# Antibody substitutions against a DUF1508 domain

The target is a bacterial DUF1508 domain-containing protein.

Target sequence: MAQGYYKLKGGASYRFTLLAANHEVILTSQSYDSKAGAEGGIESVRNNGPDAKNFEKKVSSASQPYFVLKAGNGQIIGTSEMYSSEAARDNGIASVQTNSPSATVKEE

Starting antibody Fv, numbered sequentially along each chain: VH: EVQLVESGGGLIQPGGSLRLSCAASGLTLSKAAISWVRQAPGKGLEWVSVINGDDEIYYADSVKGRFTISRDNSKNTLYLQMNSLRAEDTAVYYCARLQNDGSSWGQGTLVTVSS VL: DIQMTQSPSSLSASVGDRVTITCQASQDIEMELNWYQQKPGKAPKLLIYDALLLQTGVPSRFSGSGSGTDFTFTISSLQPEDIATYYCQQSYSDRWTFGQGTRLEIK

Here is the predicted structure of the unmutated complex.
């Protein structure tokens, strides 16, 4: 069964994205000081992403629905793209719940 | 809680050298990405260099080959060695953590490169 | 290097006005765009990170939007203490760049 994956990008700062099986980005991390920091962020997304209660639904200043994923301490650990509708945003949440716990890591 | 304090600025002639220091407290520099950012008088911000938590180093093209970033983890201090200084290097130099989990800036130290 | 172009270069507005500043990147930077405020004689302060997210302690009248190449920073109701120069900054590449700045004055 096709699954999503994490893409880990290095450089001056580190970031990761979670992509669905169709290669669409469904979650983007904050920046990290180091590779180890970003890898810890991936583990936090695996642990928190399956539970719908860890998502906060939001609306941008341009009236576009989006969401954030939070860790237990309230820290934002990932942010979605902007969506055209609340229904699309809710599908994005479900996609993160499905893909986050077991997705493999690809280094860029 | 986090404090960054720059020092070592001053007046220098073109072609000269200076070493800037940034002393940190409340933050372990060996684990953090810390940048130098400069601002010429009356001008905008210009990123100069970063050393990240994995000791990877990056420079702006305008300073590459002349400036060297480093840190001394035992002193929790970041350095910027500036060689072959030019008039266009005149600026206030800030050390800064530009990351989203506690962005912090020092007060800056003025470097003036003039005959 | 990725060039960041802000508009306008300066503006004047009245207390209570909605203020909008734009930032355009010379290539797609996804959402890796930050907004800083610099008050006269002070070091810059991060307001918005990753295009959208409000830094802790920053008033809710500040907001951001956009992705890709076009980004917007908004102050919903201008206050006197918002006199400053505002900068966007990309962290997408290995050589970070700032916009040229937007100087905001109160009429």
């Amino acid at each position: 069964m096709a699954q999503g994956y994490y893409k880990l990008k290095g450089g001056a700062s580190y970031r990761f994205t979670l992509l669905a099986a169709n290669h669409e980005v469904i979650l983007t991390s904050q920046s990290y000081d180091s590779k180890a920091g970003a890898e810890g962020g991936i583990e936090s997304v695996r642990n928190n992403g399956p539970d719908a209660k860890n998502f906060e639904k939001k609306v941008s200043s341009a009236s576009q629905p989006y969401f954030v994923l939070k860790a237990g301490n309230g820290q934002i650990i990932g942010t979605s793209e902007m969506y055209s509708s609340e229904a699309a945003r809710d599908n994005g949440i479900a996609s993160v719940q499905t893909n986050s716990p077991s997705a493999t890591v690809k280094e860029e | 809680e986090v404090q960054l304090v720059e020092s070592g600025g001053g007046l220098i002639q073109p072609g000269g050298s200076l070493r800037l220091s940034c002393a940190a407290s409340g933050l372990t520099l060996s684990k953090a990405a810390i940048s130098w950012v400069r601002q010429a008088p009356g001008k905008g911000l210009e990123w100069v260099s970063v050393i990240n938590g994995d000791d990877e180093i990056y420079y702006a093209d305008s300073v590459k080959g002349r400036f060297t970033i480093s840190r001394d983890n035992s002193k929790n201090t970041l350095y910027l060695q500036m060689n072959s200084l030019r008039a266009e290097d005149t600026a206030v130099y800030y050390c800064a953590r530009l990351q989203n989990d506690g962005s912090s800036w020092g007060q800056g130290t003025l470097v003036t490169v003039s005959s | 290097d990725i060039q960041m172009t802000q508009s306008p270069s300066s503006l004047s507005a009245s207390v209570g006005d909605r203020v909008t500043i734009t930032c355009q990147a010379s290539q797609d930077i996804e959402m890796e765009l930050n907004w800083y405020q610099q008050k006269p004689g002070k070091a810059p302060k991060l307001l918005i990170y990753d295009a959208l997210l409000l830094q802790t302690g920053v008033p809710s009248r500040f907001s951001g939007s956009g992705s890709g190449t076009d980004f917007t920073f908004t102050i919903s109701s201008l206050q006197p203490e918002d006199i400053a120069t505002y900068y966007c900054q990309q962290s997408y590449s290995d050589r970070w760049t700032f916009g040229q700045g937007t100087r905001l004055e109160i009429k």

Every structure and outcome here is a computed prediction, not a laboratory measurement.

## The second and third binding loops

Problem: Heavy-chain Asn52 hydrogen-bonds to the target's Gly11 backbone, heavy-chain Arg97 salt-bridges to its Asp33, and light-chain Leu53 rests on its Ile76. Is binding gained or reduced with Asn52 to Glu, Arg97 to Gln and Leu53 to Tyr?

Solution: Sharply reduced, the prediction says, and the pose changes. Glu52 pairs with target Lys7 and Lys9 but sits near the like-charged Glu108. Tyr53 bonds to the target's Met1 backbone, and Gln97 has no steady partner. The new contacts apparently cannot replace the old anchors. The starting design remains the parent, the best so far, on which the next is built.

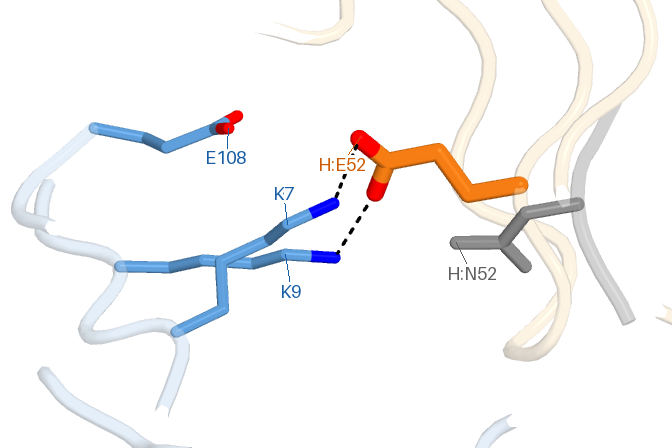
Heavy-chain Asn52 to Glu near target Lys7, Lys9 and Glu108, with the old binder overlaid on the new pose (old side chain gray, new orange, target blue). The close-ups each come from a single predicted structure, whose polar contacts are dashed; the text follows the consensus of the predictions, so the two can differ.

Problem: Light-chain Tyr92 hydrogen-bonds through its backbone to target Lys9. Does Tyr92 to His improve complementarity?

Solution: No, predicted binding is about unchanged, so the parent stays. His92 keeps the bond, which needs no particular side chain.

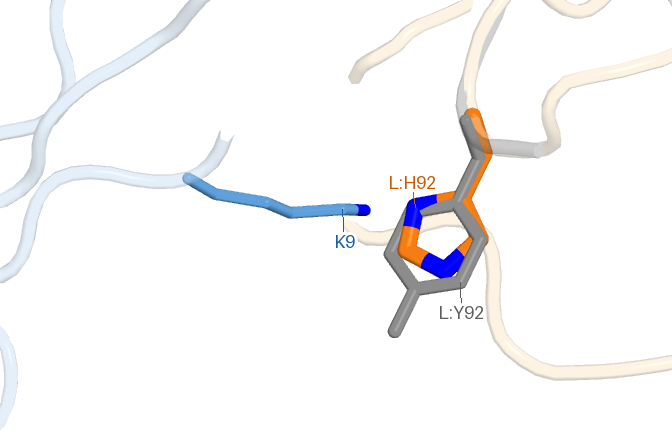
Light-chain Tyr92 to His beside target Lys9.

Problem: Heavy-chain Gln99 hydrogen-bonds to target Ser31 and the Tyr32 backbone. Can I order Gln99 to Leu without worrying about losing binding?

Solution: Yes, binding is predicted to improve, and this design becomes the parent. Leu99 nestles against target Ser13, Ser31 and Asp33. Heavy-chain Asn52 and Asn100 gain bonds to the target's Ala12 and Ser31 backbones respectively, although heavy-chain Asp54 loses its bond to target Tyr14. Filling this spot with a nonpolar side chain seems worth more than glutamine's hydrogen bonds.

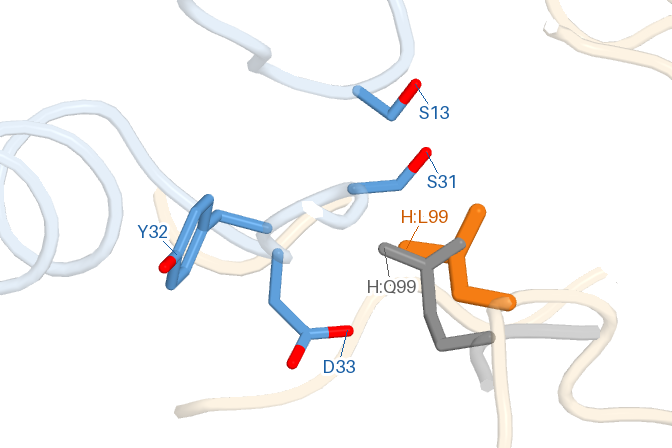
Heavy-chain Gln99 to Leu among target Ser13, Ser31, Tyr32 and Asp33.

## Around the target's Ala12 and Asp33

Problem: Heavy-chain Lys31 and Ala32 graze target Asp33, while light-chain Tyr92 bonds to and leans on target Lys9. Do Lys31 to Asn, Ala32 to Gly and Tyr92 to Trp favour binding or disfavour it?

Solution: They strongly disfavour predicted binding, and the parent stays. No reliable pose emerges, so contacts cannot explain the loss.

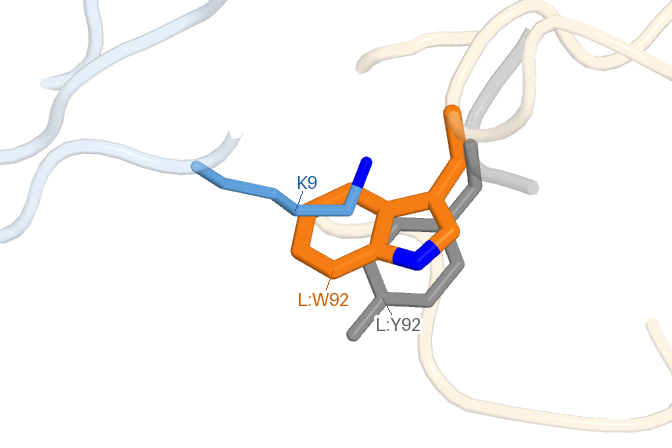
Light-chain Tyr92 to Trp by target Lys9, overlaid on the parent's pose.

Problem: Heavy-chain Asp54 touches target Ser34 and bonds to the Lys35 backbone; light-chain Trp96 covers target Ala12 and Ser13. Is my colleague right that Asp54 to Gly with Trp96 to Arg binds more poorly than the parent?

Solution: Yes, according to the prediction, so neither is kept. Arg96 bonds to target Ser13, but Gly54 only brushes target Asp33 and Ser34. Lys35 lies in a helix, and losing the side chain that holds its backbone may be the cost.

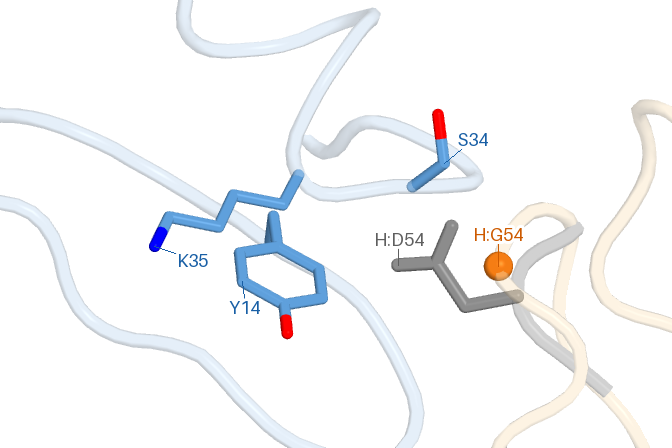
Heavy-chain Asp54 to Gly near target Tyr14, Ser34 and Lys35.

Problem: Heavy-chain Asn100 lies against target Gln30 and Ser31, bonding to the latter's backbone. Light-chain Leu53 touches target Ile76, and light-chain Asp94 bonds to the target's Ala12 backbone. Is binding gained or reduced with Asn100 to Phe, Leu53 to Phe and Asp94 to Ala?

Solution: Reduced in the prediction; the parent stays. Phe53 meets target Thr79, and Ala94 bonds to Ala12 backbone to backbone. Phe100 scarcely reaches Ser31 and cannot reproduce the amide's hydrogen bond, a plausible contributor.

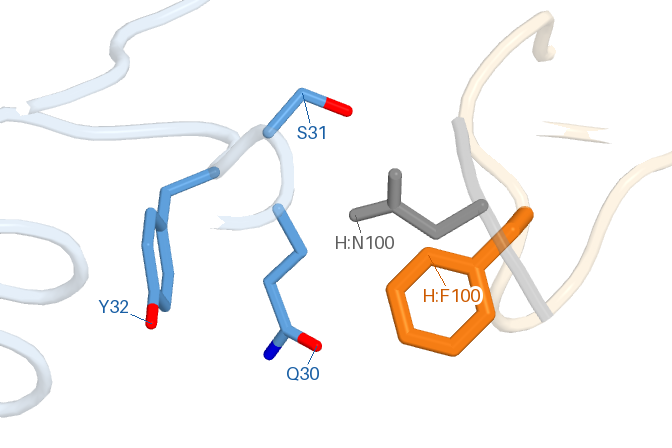
Heavy-chain Asn100 to Phe near target Gln30, Ser31 and Tyr32.

Problem: Heavy-chain Ala33 touches and backbone-bonds to target Asp33, heavy-chain Glu56 bonds to target Tyr14, and light-chain Trp96 covers target Ala12 and Ser13. Do Ala33 to Gly, Glu56 to Ile and Trp96 to Arg improve complementarity?

Solution: No, modelled binding is much the same, and the parent stays. Gly33 retains the backbone bond, and Arg96 again bonds to Ser13. Ile56 hardly contacts Tyr14, but heavy-chain Asp54 bonds to it instead, perhaps compensating. Arg96 is tolerated here, which suggests, without proving, that Gly54 caused the earlier drop.

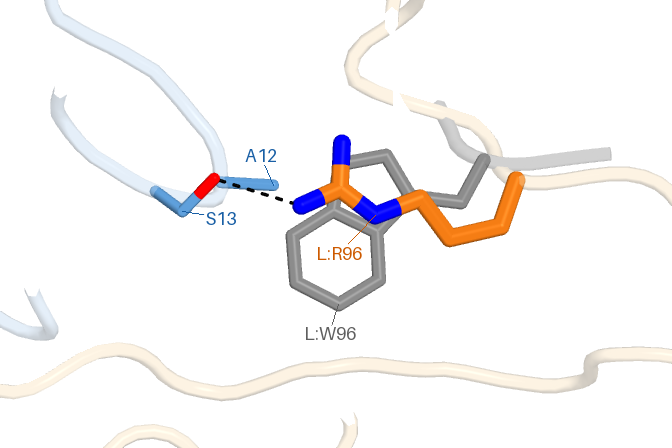
Light-chain Trp96 to Arg beside target Ala12 and Ser13.

Problem: Heavy-chain Asn52 bonds to the target's Gly11 and Ala12 backbones, light-chain Asp50 skims target Ser29 to Ser31, and light-chain Asp94 bonds to the Ala12 backbone. Can I safely order Asn52 to Thr, Asp50 to Asn and Asp94 to Ile?

Solution: No, binding is expected to drop steeply; keep the parent. There is no trustworthy pose to inspect. Two side chains that hold the same target loop change together, which may undo the grip on it.

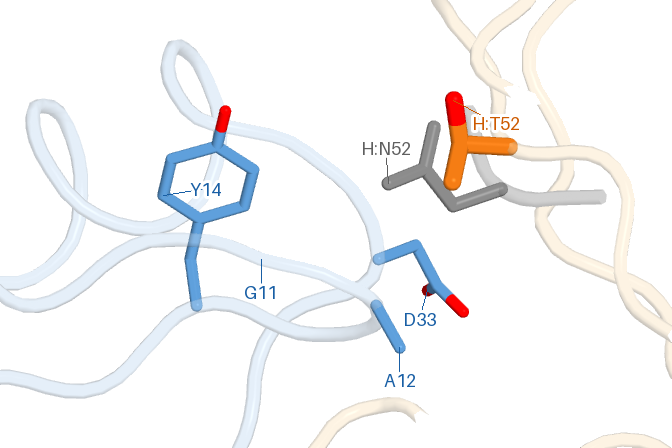
Heavy-chain Asn52 to Thr near target Gly11, Ala12, Tyr14 and Asp33, overlaid on the parent's pose.

Problem: In the heavy chain, Asp54 holds target Ser34 and Lys35, Tyr58 covers target Gly11 and Ala12, and Leu99 meets target Ser13, Ser31 and Asp33. Do Asp54 to Asn, Tyr58 to Asn and Leu99 to Lys favour binding or disfavour it?

Solution: They heavily disfavour it in the model, and all are dropped. Asn54 preserves its contacts, but Asn58 only grazes Ala12, and Lys99 trades its packing for a bond to target Gln30. Lost packing at these two positions is the likelier cause.

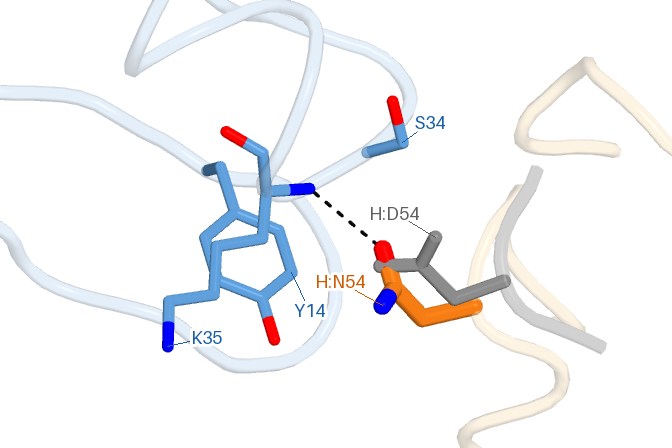
Heavy-chain Asp54 to Asn near target Tyr14, Ser34 and Lys35.

Problem: Heavy-chain Lys31 grazes target Asp33, and heavy-chain Gly53 bonds to it backbone to backbone. My colleague expects Lys31 to Thr with Gly53 to Ser to bind more poorly than the parent. Is that true?

Solution: Yes, the prediction agrees, and the parent stays. Thr31 remains peripheral. Ser53 keeps the bond and adds contact with target Asp33 and Ser34, yet heavy-chain Asn100 and light-chain Trp96 lose some packing. A side chain at 53 may nudge the partners out of alignment.

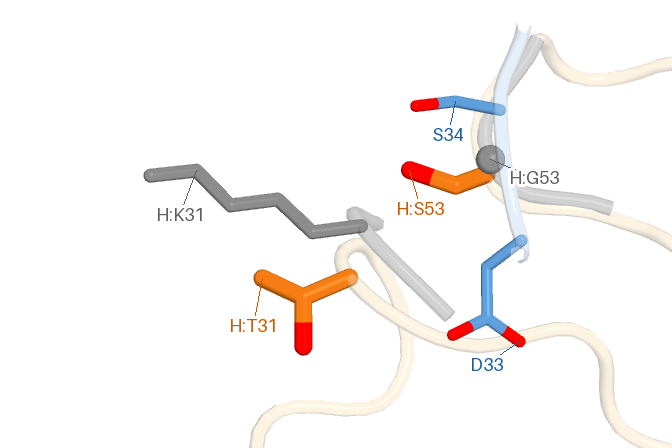
Heavy-chain Gly53 to Ser and Lys31 to Thr near target Asp33 and Ser34.

Problem: Heavy-chain Ala32 just reaches target Asp33, and light-chain Asp50 skims target Ser29 to Ser31. Is binding gained or reduced with Ala32 to Leu and Asp50 to Gly?

Solution: Gained, by prediction, and both enter the new parent. Leu32 packs against Asp33, while Gly50 makes no steady contact. Added packing, removal of an underused charge, or both could be responsible.

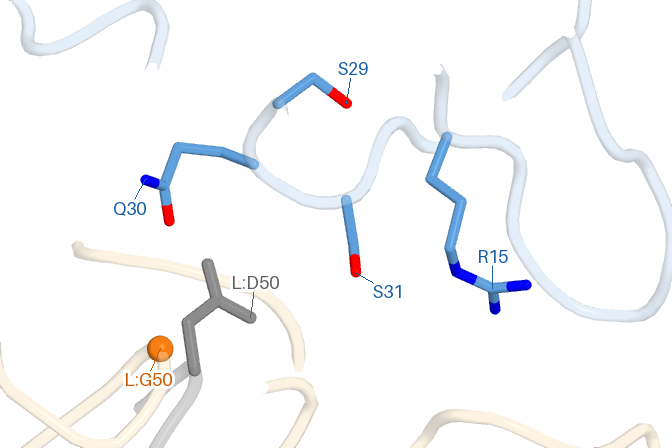
Light-chain Asp50 to Gly near target Arg15, Ser29, Gln30 and Ser31.

## Around the target's Arg15, Ser31 and Tyr66

Problem: Heavy-chain Leu99 meets target Ser13, Ser31 and Asp33; light-chain Leu52 rests on target Tyr66 and Met82. Do Leu99 to Ile and Leu52 to Val improve complementarity?

Solution: No, computed binding stays level, and the parent stands. Ile99 adds contact with target Tyr32, while the shorter Val52 loses Met82. The effects may cancel, or both may be small.

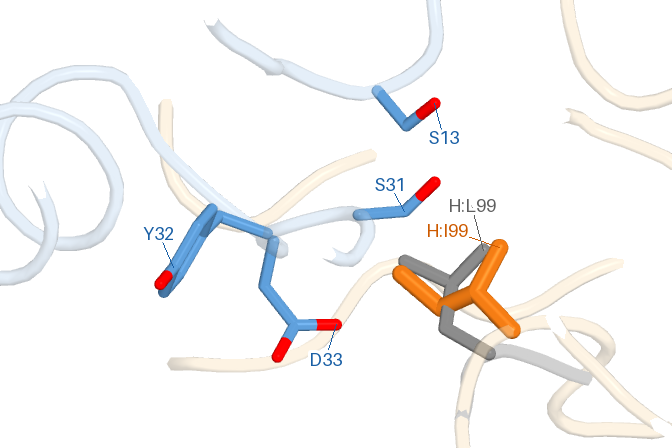
Heavy-chain Leu99 to Ile among target Ser13, Ser31, Tyr32 and Asp33.

Problem: Light-chain Ser91 bonds through its backbone to target Ser13 and Arg15. Can I order Ser91 to Asp without losing binding?

Solution: Yes, predicted binding holds steady, though the substitution is not carried forward. Asp91 keeps the Ser13 bond and exchanges Arg15 for target Ser31, apparently an even trade.

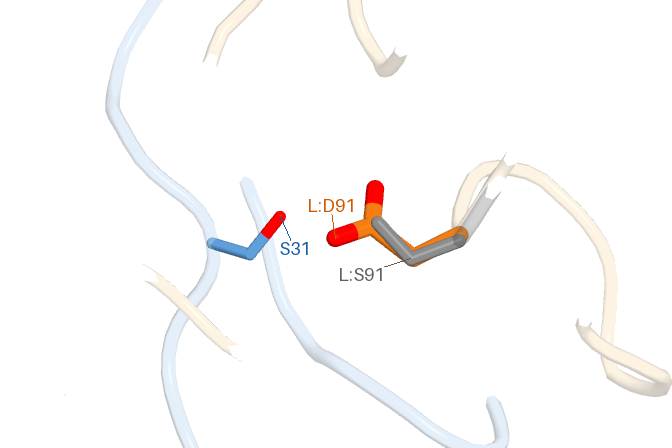
Light-chain Ser91 to Asp beside target Ser31.

Problem: In the heavy chain, Leu32 touches target Asp33, Asn52 bonds to the target's Gly11 and Ala12 backbones, and Gly53 bonds to the Asp33 backbone. Do Leu32 to Val, Asn52 to Val and Gly53 to Asn favour binding or disfavour it?

Solution: They greatly disfavour modelled binding; the parent stays. Val32 still touches Asp33, but Val52 merely rests on Ala12 and Asn53 on target Ser34. Their hydrogen bonds disappear, as do those of heavy-chain Asp54 and Glu56, suggesting that the whole loop loses its seating.

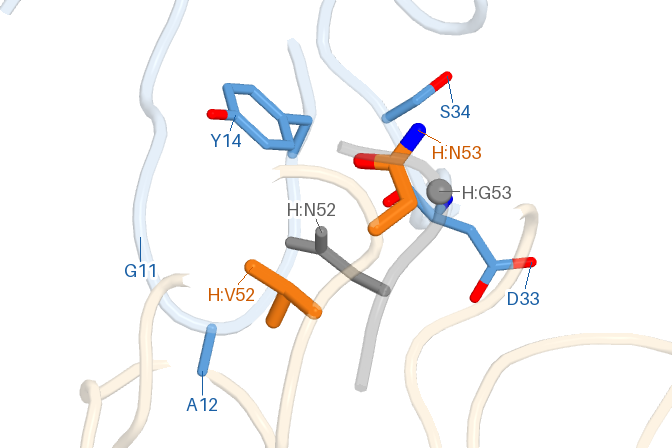
Heavy-chain Asn52 to Val and Gly53 to Asn near target Gly11, Ala12, Tyr14, Asp33 and Ser34.

Problem: Light-chain Glu32 packs against and salt-bridges to target Arg15, and bonds to target Ser31. Does Glu32 to Gln bind more poorly than the parent, as my colleague thinks?

Solution: No, predicted binding is comparable, and the parent stays. Gln32 loses the salt bridge but keeps the other contacts, so the negative charge looks dispensable.

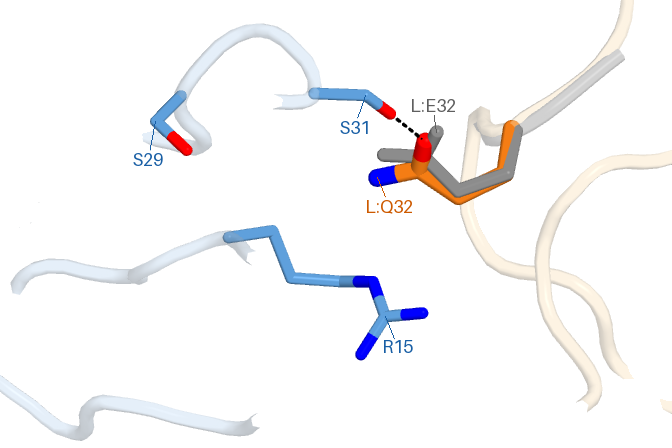
Light-chain Glu32 to Gln near target Arg15, Ser29 and Ser31.

Problem: Heavy-chain Asn100 holds target Gln30 and Ser31, light-chain Glu32 pairs with target Arg15, and light-chain framework Tyr49 has no steady target contact. Is binding gained or reduced with Asn100 to His, Glu32 to Arg and Tyr49 to Arg?

Solution: Greatly reduced in the prediction, with no dependable pose; the parent stays. Arg32 would face the positive Arg15, so repulsion is plausible, though the other substitutions may contribute.

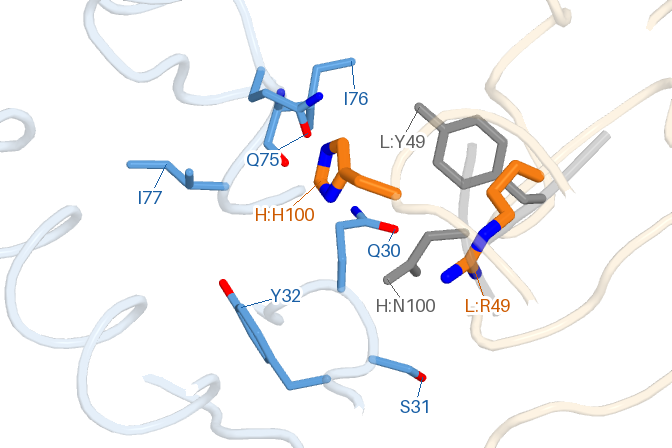
Heavy-chain Asn100 to His and light-chain Tyr49 to Arg near target Gln30 to Tyr32 and Gln75 to Ile77, overlaid on the parent's pose.

Problem: Heavy-chain Gly53 bonds to the target's Asp33 backbone, heavy-chain Tyr58 covers target Gly11 and Ala12, and light-chain Met31 touches target Thr79. Do Gly53 to Gln, Tyr58 to Leu and Met31 to Leu improve complementarity?

Solution: No, predicted binding worsens markedly, and the parent stays. Leu31 keeps Thr79, but Leu58 loses Gly11. Gln53 retains the backbone bond and adds one to target Ser34, while heavy-chain Ala33 and Leu99 lose their packing on Asp33. Again, bulk at 53 may displace better contacts.

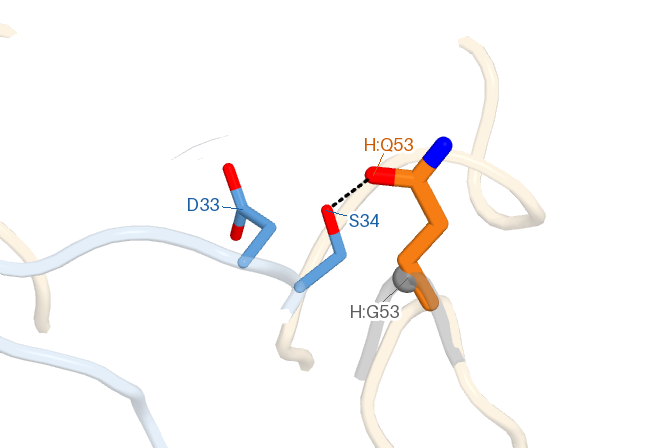
Heavy-chain Gly53 to Gln beside target Asp33 and Ser34.

Problem: Heavy-chain Ala33 touches and backbone-bonds to target Asp33, light-chain Glu32 engages target Arg15 and Ser31, and light-chain Leu52 rests on target Tyr66 and Met82. Can I order Ala33 to His, Glu32 to Asp and Leu52 to Phe without risking binding?

Solution: Yes, binding is expected to improve, and all are kept. His33 retains the Asp33 contacts and reaches target Ser13, which heavy-chain Leu99 gives up. Asp32 keeps only the Arg15 salt bridge, and Phe52 spans target Ser60, Tyr66 and Met82. Light-chain Glu30 also gains a salt bridge to target Lys7. The rings may fill space better, but no substitution is tested alone.

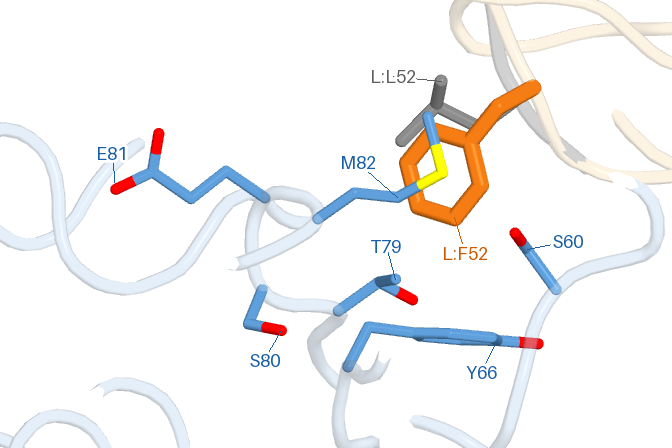
Light-chain Leu52 to Phe near target Ser60, Tyr66 and Thr79 to Met82, with the old binder overlaid on the new pose.

## The whole interface

This last design is the best overall, with a confidently modelled interface and far better predicted binding than the start. It carries heavy-chain Leu32, His33 and Leu99, and light-chain Asp32, Gly50 and Phe52.

Its sequence: VH: EVQLVESGGGLIQPGGSLRLSCAASGLTLSKLHISWVRQAPGKGLEWVSVINGDDEIYYADSVKGRFTISRDNSKNTLYLQMNSLRAEDTAVYYCARLLNDGSSWGQGTLVTVSS VL: DIQMTQSPSSLSASVGDRVTITCQASQDIEMDLNWYQQKPGKAPKLLIYGAFLLQTGVPSRFSGSGSGTDFTFTISSLQPEDIATYYCQQSYSDRWTFGQGTRLEIK

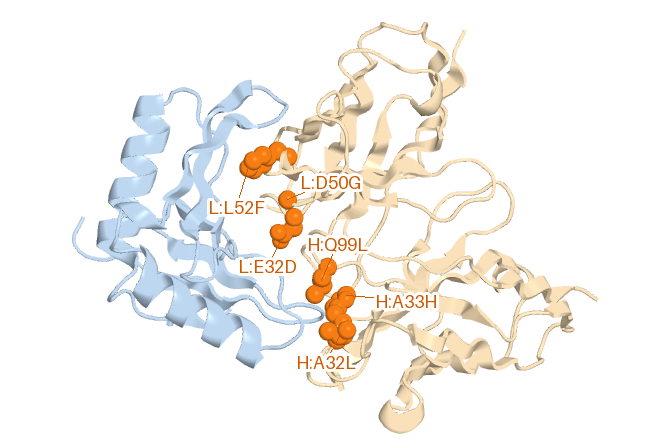
The final complex, with the target pale blue, the binder pale orange and side chains that differ from the start as orange spheres.

The predictions favour a heavy chain that grips two target stretches. At Gly11 and Ala12, they favour the amide of Asn52 for backbone hydrogen bonds and the ring of Tyr58 for cover. From Gln30 to Lys35, they favour Gly53 for close approach, Arg97 opposite Asp33, small polar side chains at 54 and 100, and a branched nonpolar one at 99, with Leu32 and His33 nearby.

In the light chain, they favour acidic or neutral polar residues facing target Arg15, Asp94 against the Ala12 backbone, and a hydrophobic residue at 52, possibly best aromatic, over target Tyr66 and Met82.

They argue against replacing heavy-chain Asn52, adding any side chain at heavy-chain 53, shrinking heavy-chain Tyr58, or placing positive charge at heavy-chain 99 or light-chain 32. These warnings come from combined substitutions, so individual blame remains an inference.